# Engineering a nanobody against the signal recognition particle 19 kDa protein

An arginine in a loop of the signal recognition particle 19 kDa protein is the landmark of this binding site. Three aromatic side chains of the starting nanobody gather around it, and two target helices lie nearby.

Target sequence: MRKLDKFIIWPVYFDINKTRKEGRRVPKNLAVVSPKILEVKEAADKLGLENEVNLEAHFPKMPWAKMGMLMVEKRESKEELIQDLARHLQKIKSQQAAQLAKR

Starting nanobody: QVQLQESGGGLVQPGGSLRLSCAASGFKFGKYKMYWVRQAPEKGLEWVSTISKDGGSTYYKDSVKGRFTVSRDNAKNTLYLQMNSLKPEDAAQYYCARTGPGSYSFDEPEYRGQGTQVTVSS

Co-folded model of the target and the binder:
Amino acid sequence: MRKLDKFIIWPVYFDINKTRKEGRRVPKNLAVVSPKILEVKEAADKLGLENEVNLEAHFPKMPWAKMGMLMVEKRESKEELIQDLARHLQKIKSQQAAQLAKR
Amino acid sequence: QVQLQESGGGLVQPGGSLRLSCAASGFKFGKYKMYWVRQAPEKGLEWVSTISKDGGSTYYKDSVKGRFTVSRDNAKNTLYLQMNSLKPEDAAQYYCARTGPGSYSFDEPEYRGQGTQVTVSS
Repeated sequence: MRKLDKFIIWPVYFDINKTRKEGRRVPKNLAVVSPKILEVKEAADKLGLENEVNLEAHFPKMPWAKMGMLMVEKRESKEELIQDLARHLQKIKSQQAAQLAKR
Repeated sequence: QVQLQESGGGLVQPGGSLRLSCAASGFKFGKYKMYWVRQAPEKGLEWVSTISKDGGSTYYKDSVKGRFTVSRDNAKNTLYLQMNSLKPEDAAQYYCARTGPGSYSFDEPEYRGQGTQVTVSS
């Protein structure tokens, strides 16, 4: 997988508890609580997107935050990709909540 | 209603070229981004290329970059895929596709045509 032809996606893009200045890229109605890098990777995998995760990456605006990053093949604009990931991430978080409620 | 009809497939030798066409009807073609996807026997759908609704942005799977060119003619409601330097691994049923209303995923296209077969062999 060539790194130069990829979009960089950070979990903070989807975090309902962060401001846009802090890194959120989606409106709050597309955001989730506490997005984790492996959940973002799961969303990309369910979309069939070739991707590579770097668990050790630090978000540039919060260099103390080792949240990880996802490198995703370019199949559409970055804005469209972020929206697609957000919707699938919401489905993943909703499914997790439903499974927890069953237990 | 929404109809997509692919054509232009055939048998070609490695290194050869083909040009696929997709005739669209039943919707406002110029309002939608379009995709080319392909499927080899006993394999899932594989994304090949995306083109924006005005044709200004194009995207390609890494394995086809530099060999394939996607284009569209919104006046003729037609999508094209120029395939050059064809390889055996490009052999597949090729489909043009559009996502459904409210969908942003290209992995589960709501609308696709019947496909056109591309075969690459001596």

All structures and outcomes here come from computation, with nothing measured in an assay. Numbering runs sequentially along each chain and follows no antibody scheme. The arginine is target R75. Every change is made to the binder, and each design is compared with the parent sequence, meaning the best so far.

1. The change of Y to M at position 59 compromises predicted affinity. In CDR2, Y59 lies against target K74, R75 and E76 and hydrogen-bonds to the S77 backbone. The variant cannot be placed reliably, plausibly because methionine offers neither a flat ring nor a hydroxyl.

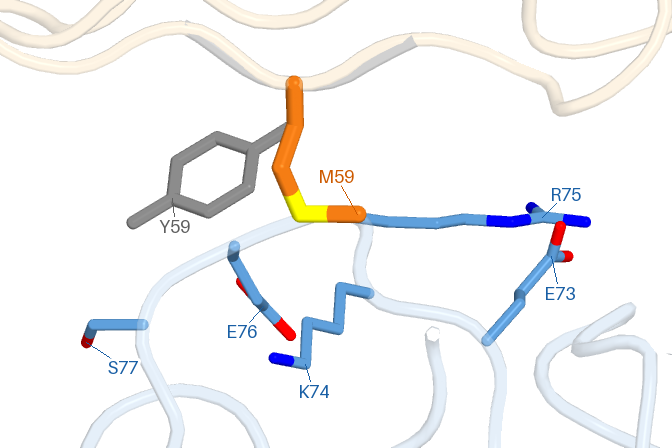
Y to M at position 59 is shown with the old side chain gray, the new one orange and target residues E73 to S77 blue. The close-ups each come from a single predicted structure, whose polar contacts are dashed; only those that persist from model to model count as bonds in the text.

2. With K to R at position 33, Y to D at 104, F to L at 106 and D to F at 107, the computed classification is affinity-reducing. In the parent sequence, Y104 rests on target D84 and R87, and F106 on target L49 and R75. An aspartate near target D84 may be repelled, but no dependable structure emerges to show this.

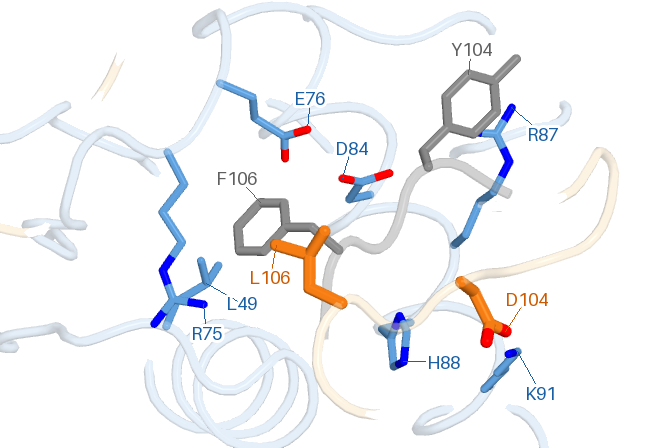
Y to D at position 104 and F to L at 106 appear with target L49, R75, D84 and R87.

3. What G to S at position 30, K to R at 33, E to S at 108 and P to M at 109 do to predicted binding is weaken it. Of the original residues, only K33 has steady contacts, including salt bridges to target E76 and E80. Arginine keeps that charge and the variant's placement is uncertain, so the contacts leave the loss unexplained.

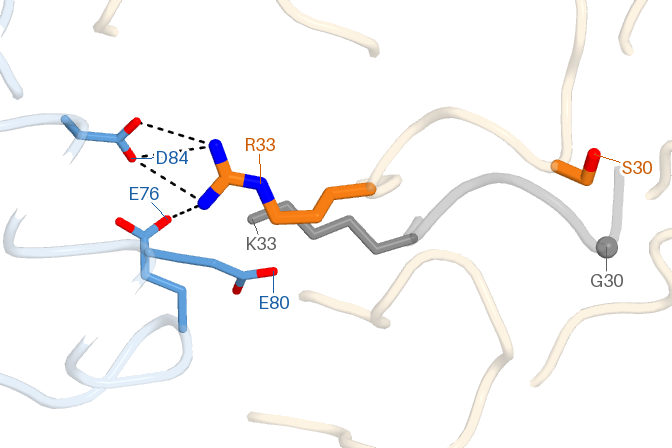
K to R at position 33 and G to S at 30 appear with target E76, E80 and D84.

4. Applied together, T to W at position 50 and D to Q at 107 are predicted to be detrimental. T50 hydrogen-bonds to the backbone of target R75, whereas D107 only grazes target K46 to G48. No clear binding mode results, perhaps because tryptophan is too bulky to sit so near the target backbone.

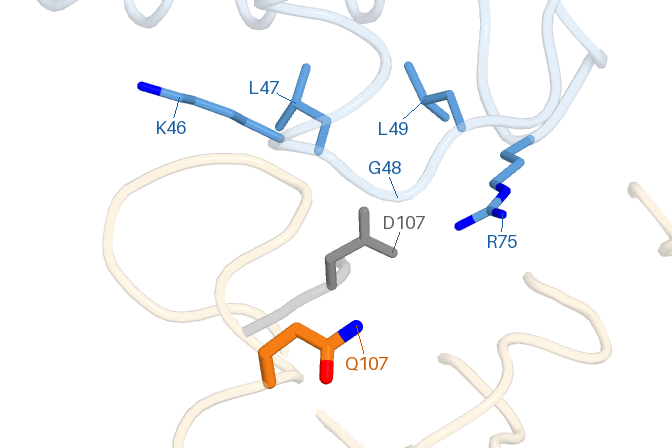
D to Q at position 107 appears with target K46, L47 and G48.

5. Given K to Y at position 33, S to Y at 105, F to G at 106 and D to K at 107, binding is expected to diminish. The variant lacks both the charge that pairs with target E76 and E80 and the ring that meets target L49 and R75. Either loss could explain why it finds no settled position.

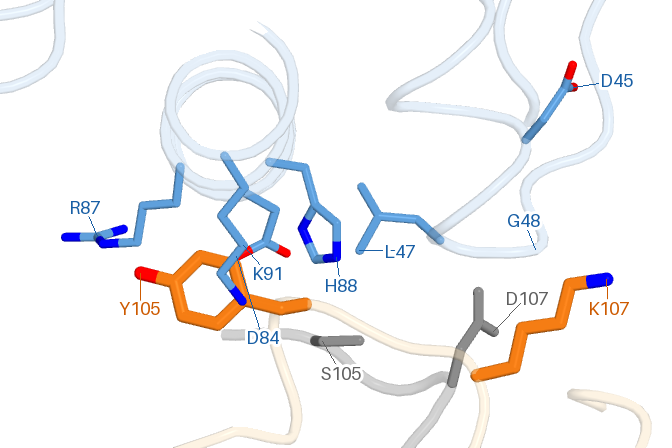
S to Y at position 105 and D to K at 107 appear with target L47, G48 and H88.

6. The mutant with K to N at position 33, S to H at 105, F to E at 106 and D to N at 107 has diminished predicted binding. Its geometry is unresolved. Again the charge of K33 is gone, and a carboxylate is probably a poor substitute for a ring beside the nonpolar target L49.

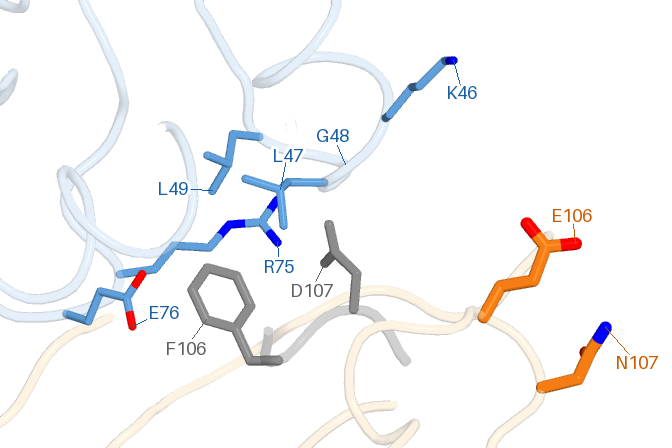
F to E at position 106 and D to N at 107 appear with target L47, L49 and R75.

7. The change of S to G at position 103 boosts predicted affinity. S103 has no steady partner, and G103 merely brushes target K91. Nearby, however, S105 and the F106 backbone gain hydrogen bonds to the backbone of target L47, while binder W47 loses contact with target E73. Glycine's flexibility may let CDR3 settle more closely. This design becomes the parent sequence.

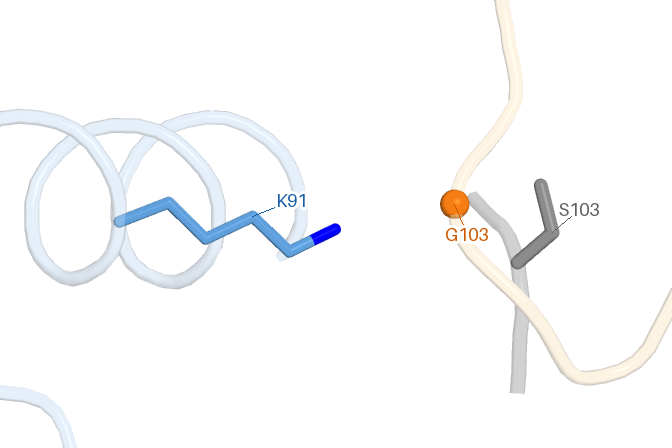
S to G at position 103 appears with target K91.

8. With P to V at position 101 and S to Y at 105, the computed classification is affinity-reducing. P101 makes no lasting contact, but S105 hydrogen-bonds to the backbone of target L47. The much longer tyrosine probably cannot reproduce that bond, although the new arrangement is too uncertain to tell.

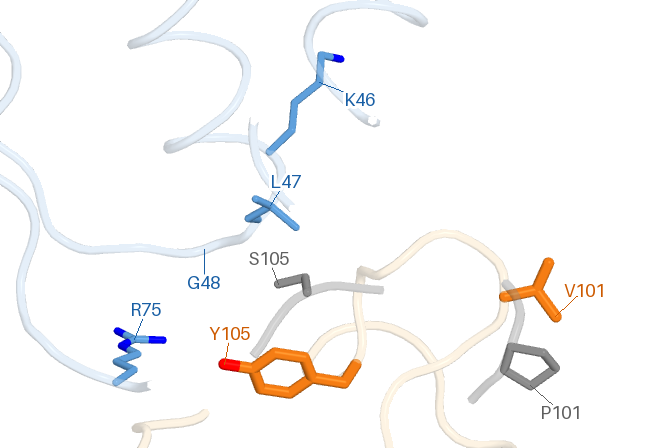
S to Y at position 105 and P to V at 101 appear with target K46, L47 and G48.

9. What Y to E at position 59, Y to H at 104, S to Y at 105 and F to H at 106 do to predicted binding is weaken it greatly. The original residues hold the target's R75 loop and form hydrogen bonds with its S77, D84 and L47. Disturbing all of these at once may be why no credible complex emerges.

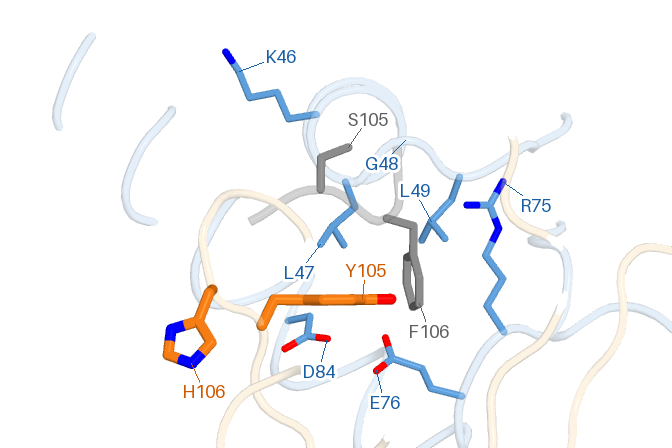
S to Y at position 105 and F to H at 106 appear with target L47, L49 and R75.

10. Applied together, Y to F at position 104 and P to I at 109 are predicted to be beneficial. Without its hydroxyl, the ring at 104 trades a hydrogen bond to target D84 for packing against target E80, Q83 and R87. Position 109 still has no steady contact, though it could influence loop shape. The binder shifts, losing its hydrogen bonds to target L47 and the F106 contact with target L49. In exchange, Y35 hydrogen-bonds to target E76 and D62 pairs with target K6. Both changes are carried forward.

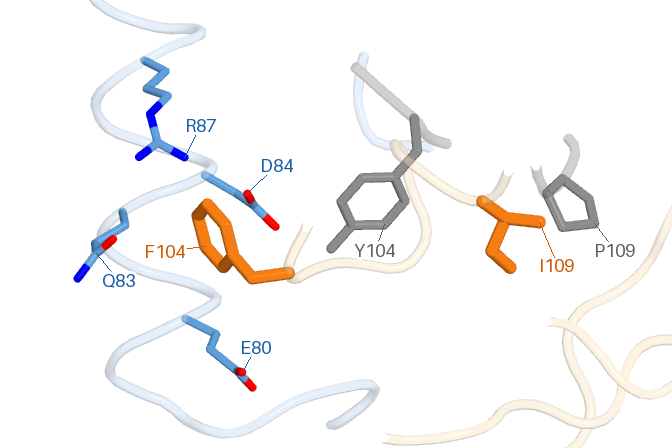
Y to F at position 104 and P to I at 109 appear with target E80, Q83, D84 and R87.

11. Given S to Y at position 105 alone, binding is expected to diminish sharply. In the current parent sequence, S105 hydrogen-bonds to target D84. The variant has no reliable placement, which suggests that this arrangement of the loop cannot readily accommodate a ring there.

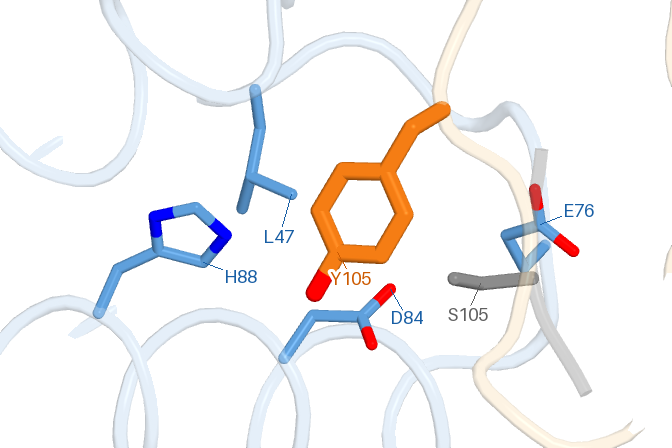
S to Y at position 105 appears with target L47, E76, D84 and H88.

12. The mutant with P to V at position 101 and S to Y at 105 has greatly diminished predicted binding. The serine that bonds to target D84 is again removed, and the complex is ill defined. Replacing P101, which has no stable partner, brings no rescue.

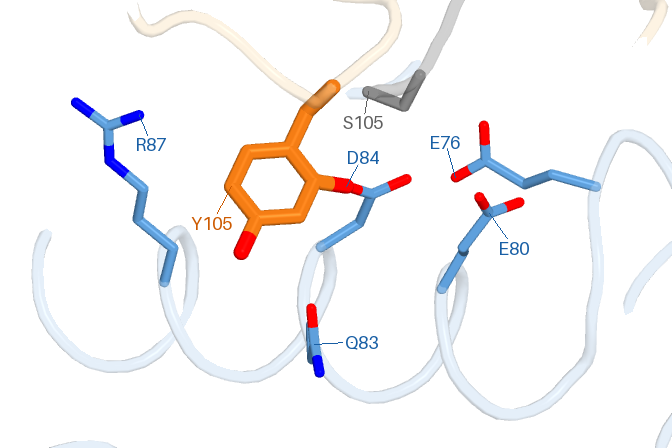
S to Y at position 105 appears with target E80, D84 and R87.

13. The combination of G to S at position 30, F to Y at 104, S to Y at 105 and F to W at 106 severely compromises predicted affinity. Three consecutive side chains, previously touching target residues including R87, D84 and R75, all grow. Crowding is a possible cause, but the variant yields no trustworthy structure.

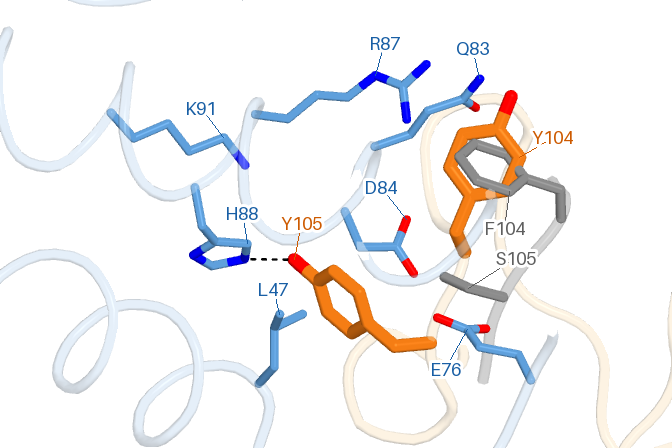
F to Y at position 104 and S to Y at 105 appear with target Q83, D84 and R87.

14. With F to Y at position 104, S to Y at 105, F to W at 106 and D to S at 107, the computed classification is affinity-reducing. Y105 lies against target L49, R75, E76 and D84 but lacks serine's hydrogen bond, while W106 stays on target R75. Y104 retains only target R87, and S107 scarcely reaches target L47. The new packing apparently fails to repay these losses.

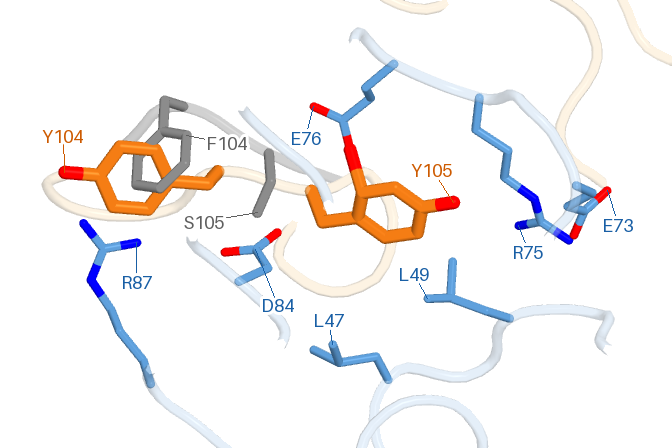
S to Y at position 105 and F to Y at 104 appear with target L49, R75, D84 and R87.

15. What T to R at position 50, F to H at 104, S to R at 105 and F to L at 106 do to predicted binding is weaken it greatly. Long arginines replace the small residues that hydrogen-bond to target R75 and D84. The one at 50 may also be repelled by target R75, though its location is unresolved.

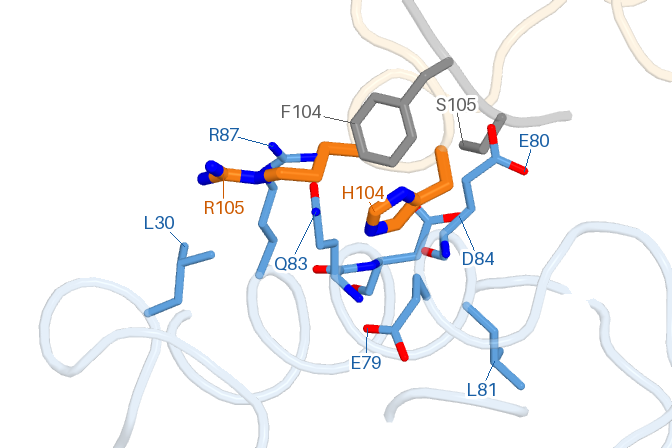
F to H at position 104 and S to R at 105 appear with target E80, Q83, D84 and R87.

16. Applied together, Y to E at position 59 and F to N at 104 are predicted to be highly detrimental. One original ring covers target K74 to E76, and the other target E80, Q83 and R87. Smaller polar side chains probably cannot replace those surfaces, and the binder finds no convincing fit.

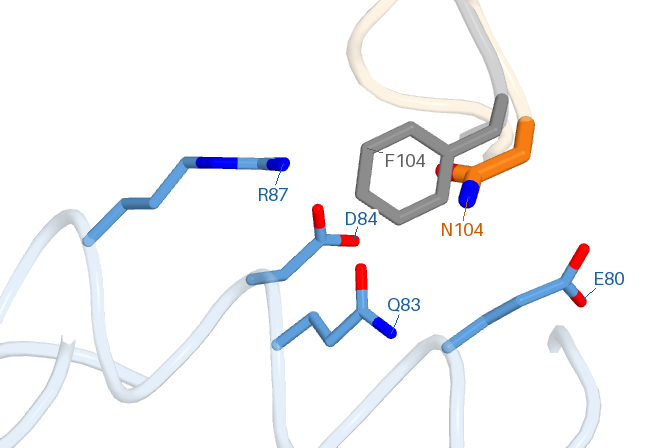
F to N at position 104 appears with target E80, Q83 and R87.

17. Given F to Y at position 104, S to Y at 105, F to W at 106 and D to R at 107, binding is expected to diminish. The binder moves so that Y105 rests on target L47, but Y104 and W106 only skim the surface and R107 has no steady partner. Losing the links from Y35 to target E76 and from K61 to target E50 probably adds to the cost.

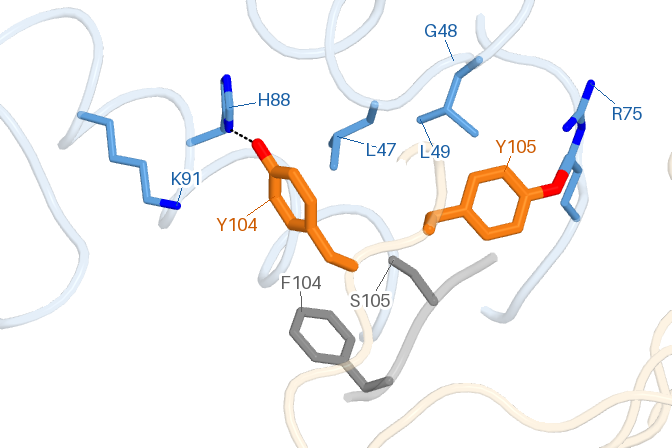
F to Y at position 104 and S to Y at 105 appear with target L47, H88 and K91.

18. The mutant with K to T at position 28, G to E at 102, S to Y at 105 and F to L at 106 has greatly enhanced predicted binding. The binder shifts, and position 102, formerly unengaged, forms a salt bridge with target K91. Position 105 leaves target D84 to nestle against target K46, L47 and H88, hydrogen-bonding to the histidine. Position 106 leaves target R75 to lie on target G48 and bond backbone to backbone with target L47. T28 makes no steady contact. The new salt bridge and the smaller neighbor may let tyrosine fit where it previously did not, but no single change can be credited. All four enter the parent sequence.

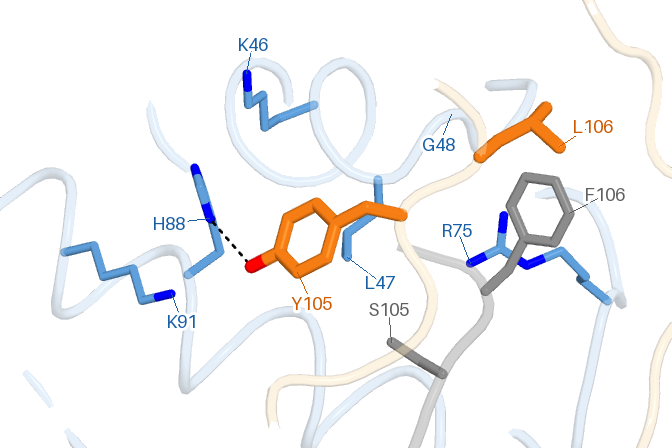
S to Y at position 105 and F to L at 106 appear with target K46, L47, G48 and H88.

19. The combination of K to N at position 33, Y to Q at 59, F to E at 104 and Y to D at 105 severely compromises predicted affinity. It removes the charge facing target E76 and E80, along with rings touching target R75 and H88. Together these losses plausibly explain the absence of a well-defined complex.

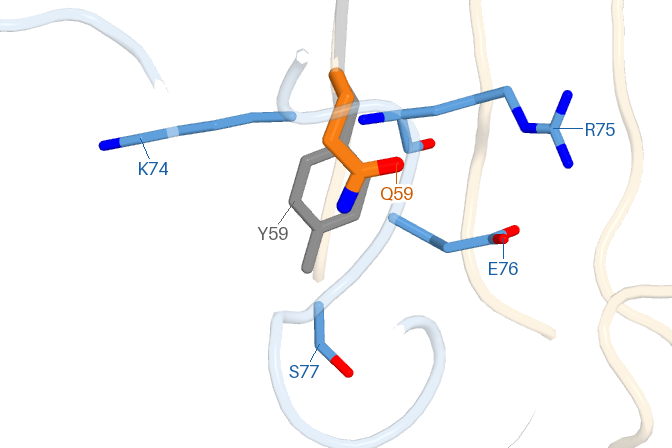
Y to Q at position 59 appears with target K74, R75, E76 and S77.

Design 18 is the best overall, with a confidently modelled interface and predicted binding far better than that of the starting nanobody. It carries T28, E102, G103, F104, Y105, L106 and I109.

Final sequence: QVQLQESGGGLVQPGGSLRLSCAASGFTFGKYKMYWVRQAPEKGLEWVSTISKDGGSTYYKDSVKGRFTVSRDNAKNTLYLQMNSLKPEDAAQYYCARTGPEGFYLDEIEYRGQGTQVTVSS

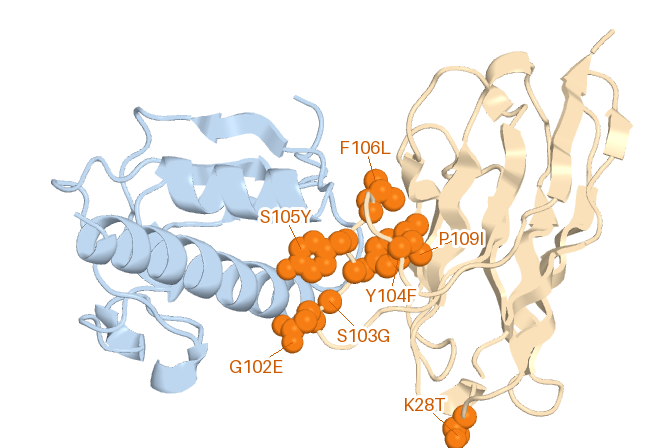
The whole final complex shows the target in pale blue, the binder in pale orange and side chains that differ from the start as orange spheres.

The predictions favor a binder that surrounds target R75 with aromatic rings, here W47, Y59 and F104, while a small hydroxyl-bearing residue at 50 bonds to its backbone. Complementary charges border this core: K33 meets target E76 and E80, K61 meets target E50 and E73, and E102 and E108 meet target K91 and K46, respectively. In CDR3, they favor glycine at 103 and a backbone at 106 that can pair with target L47. Tyrosine at 105, set against target H88, is favored only in the combination that includes E102 and L106.

The predictions disfavor replacing Y59 or introducing Y105 alone. Less certainly, because those changes come in groups, they also argue against replacing K33, enlarging position 50, putting a small polar or acidic residue at 104, and filling 104 to 106 with large rings.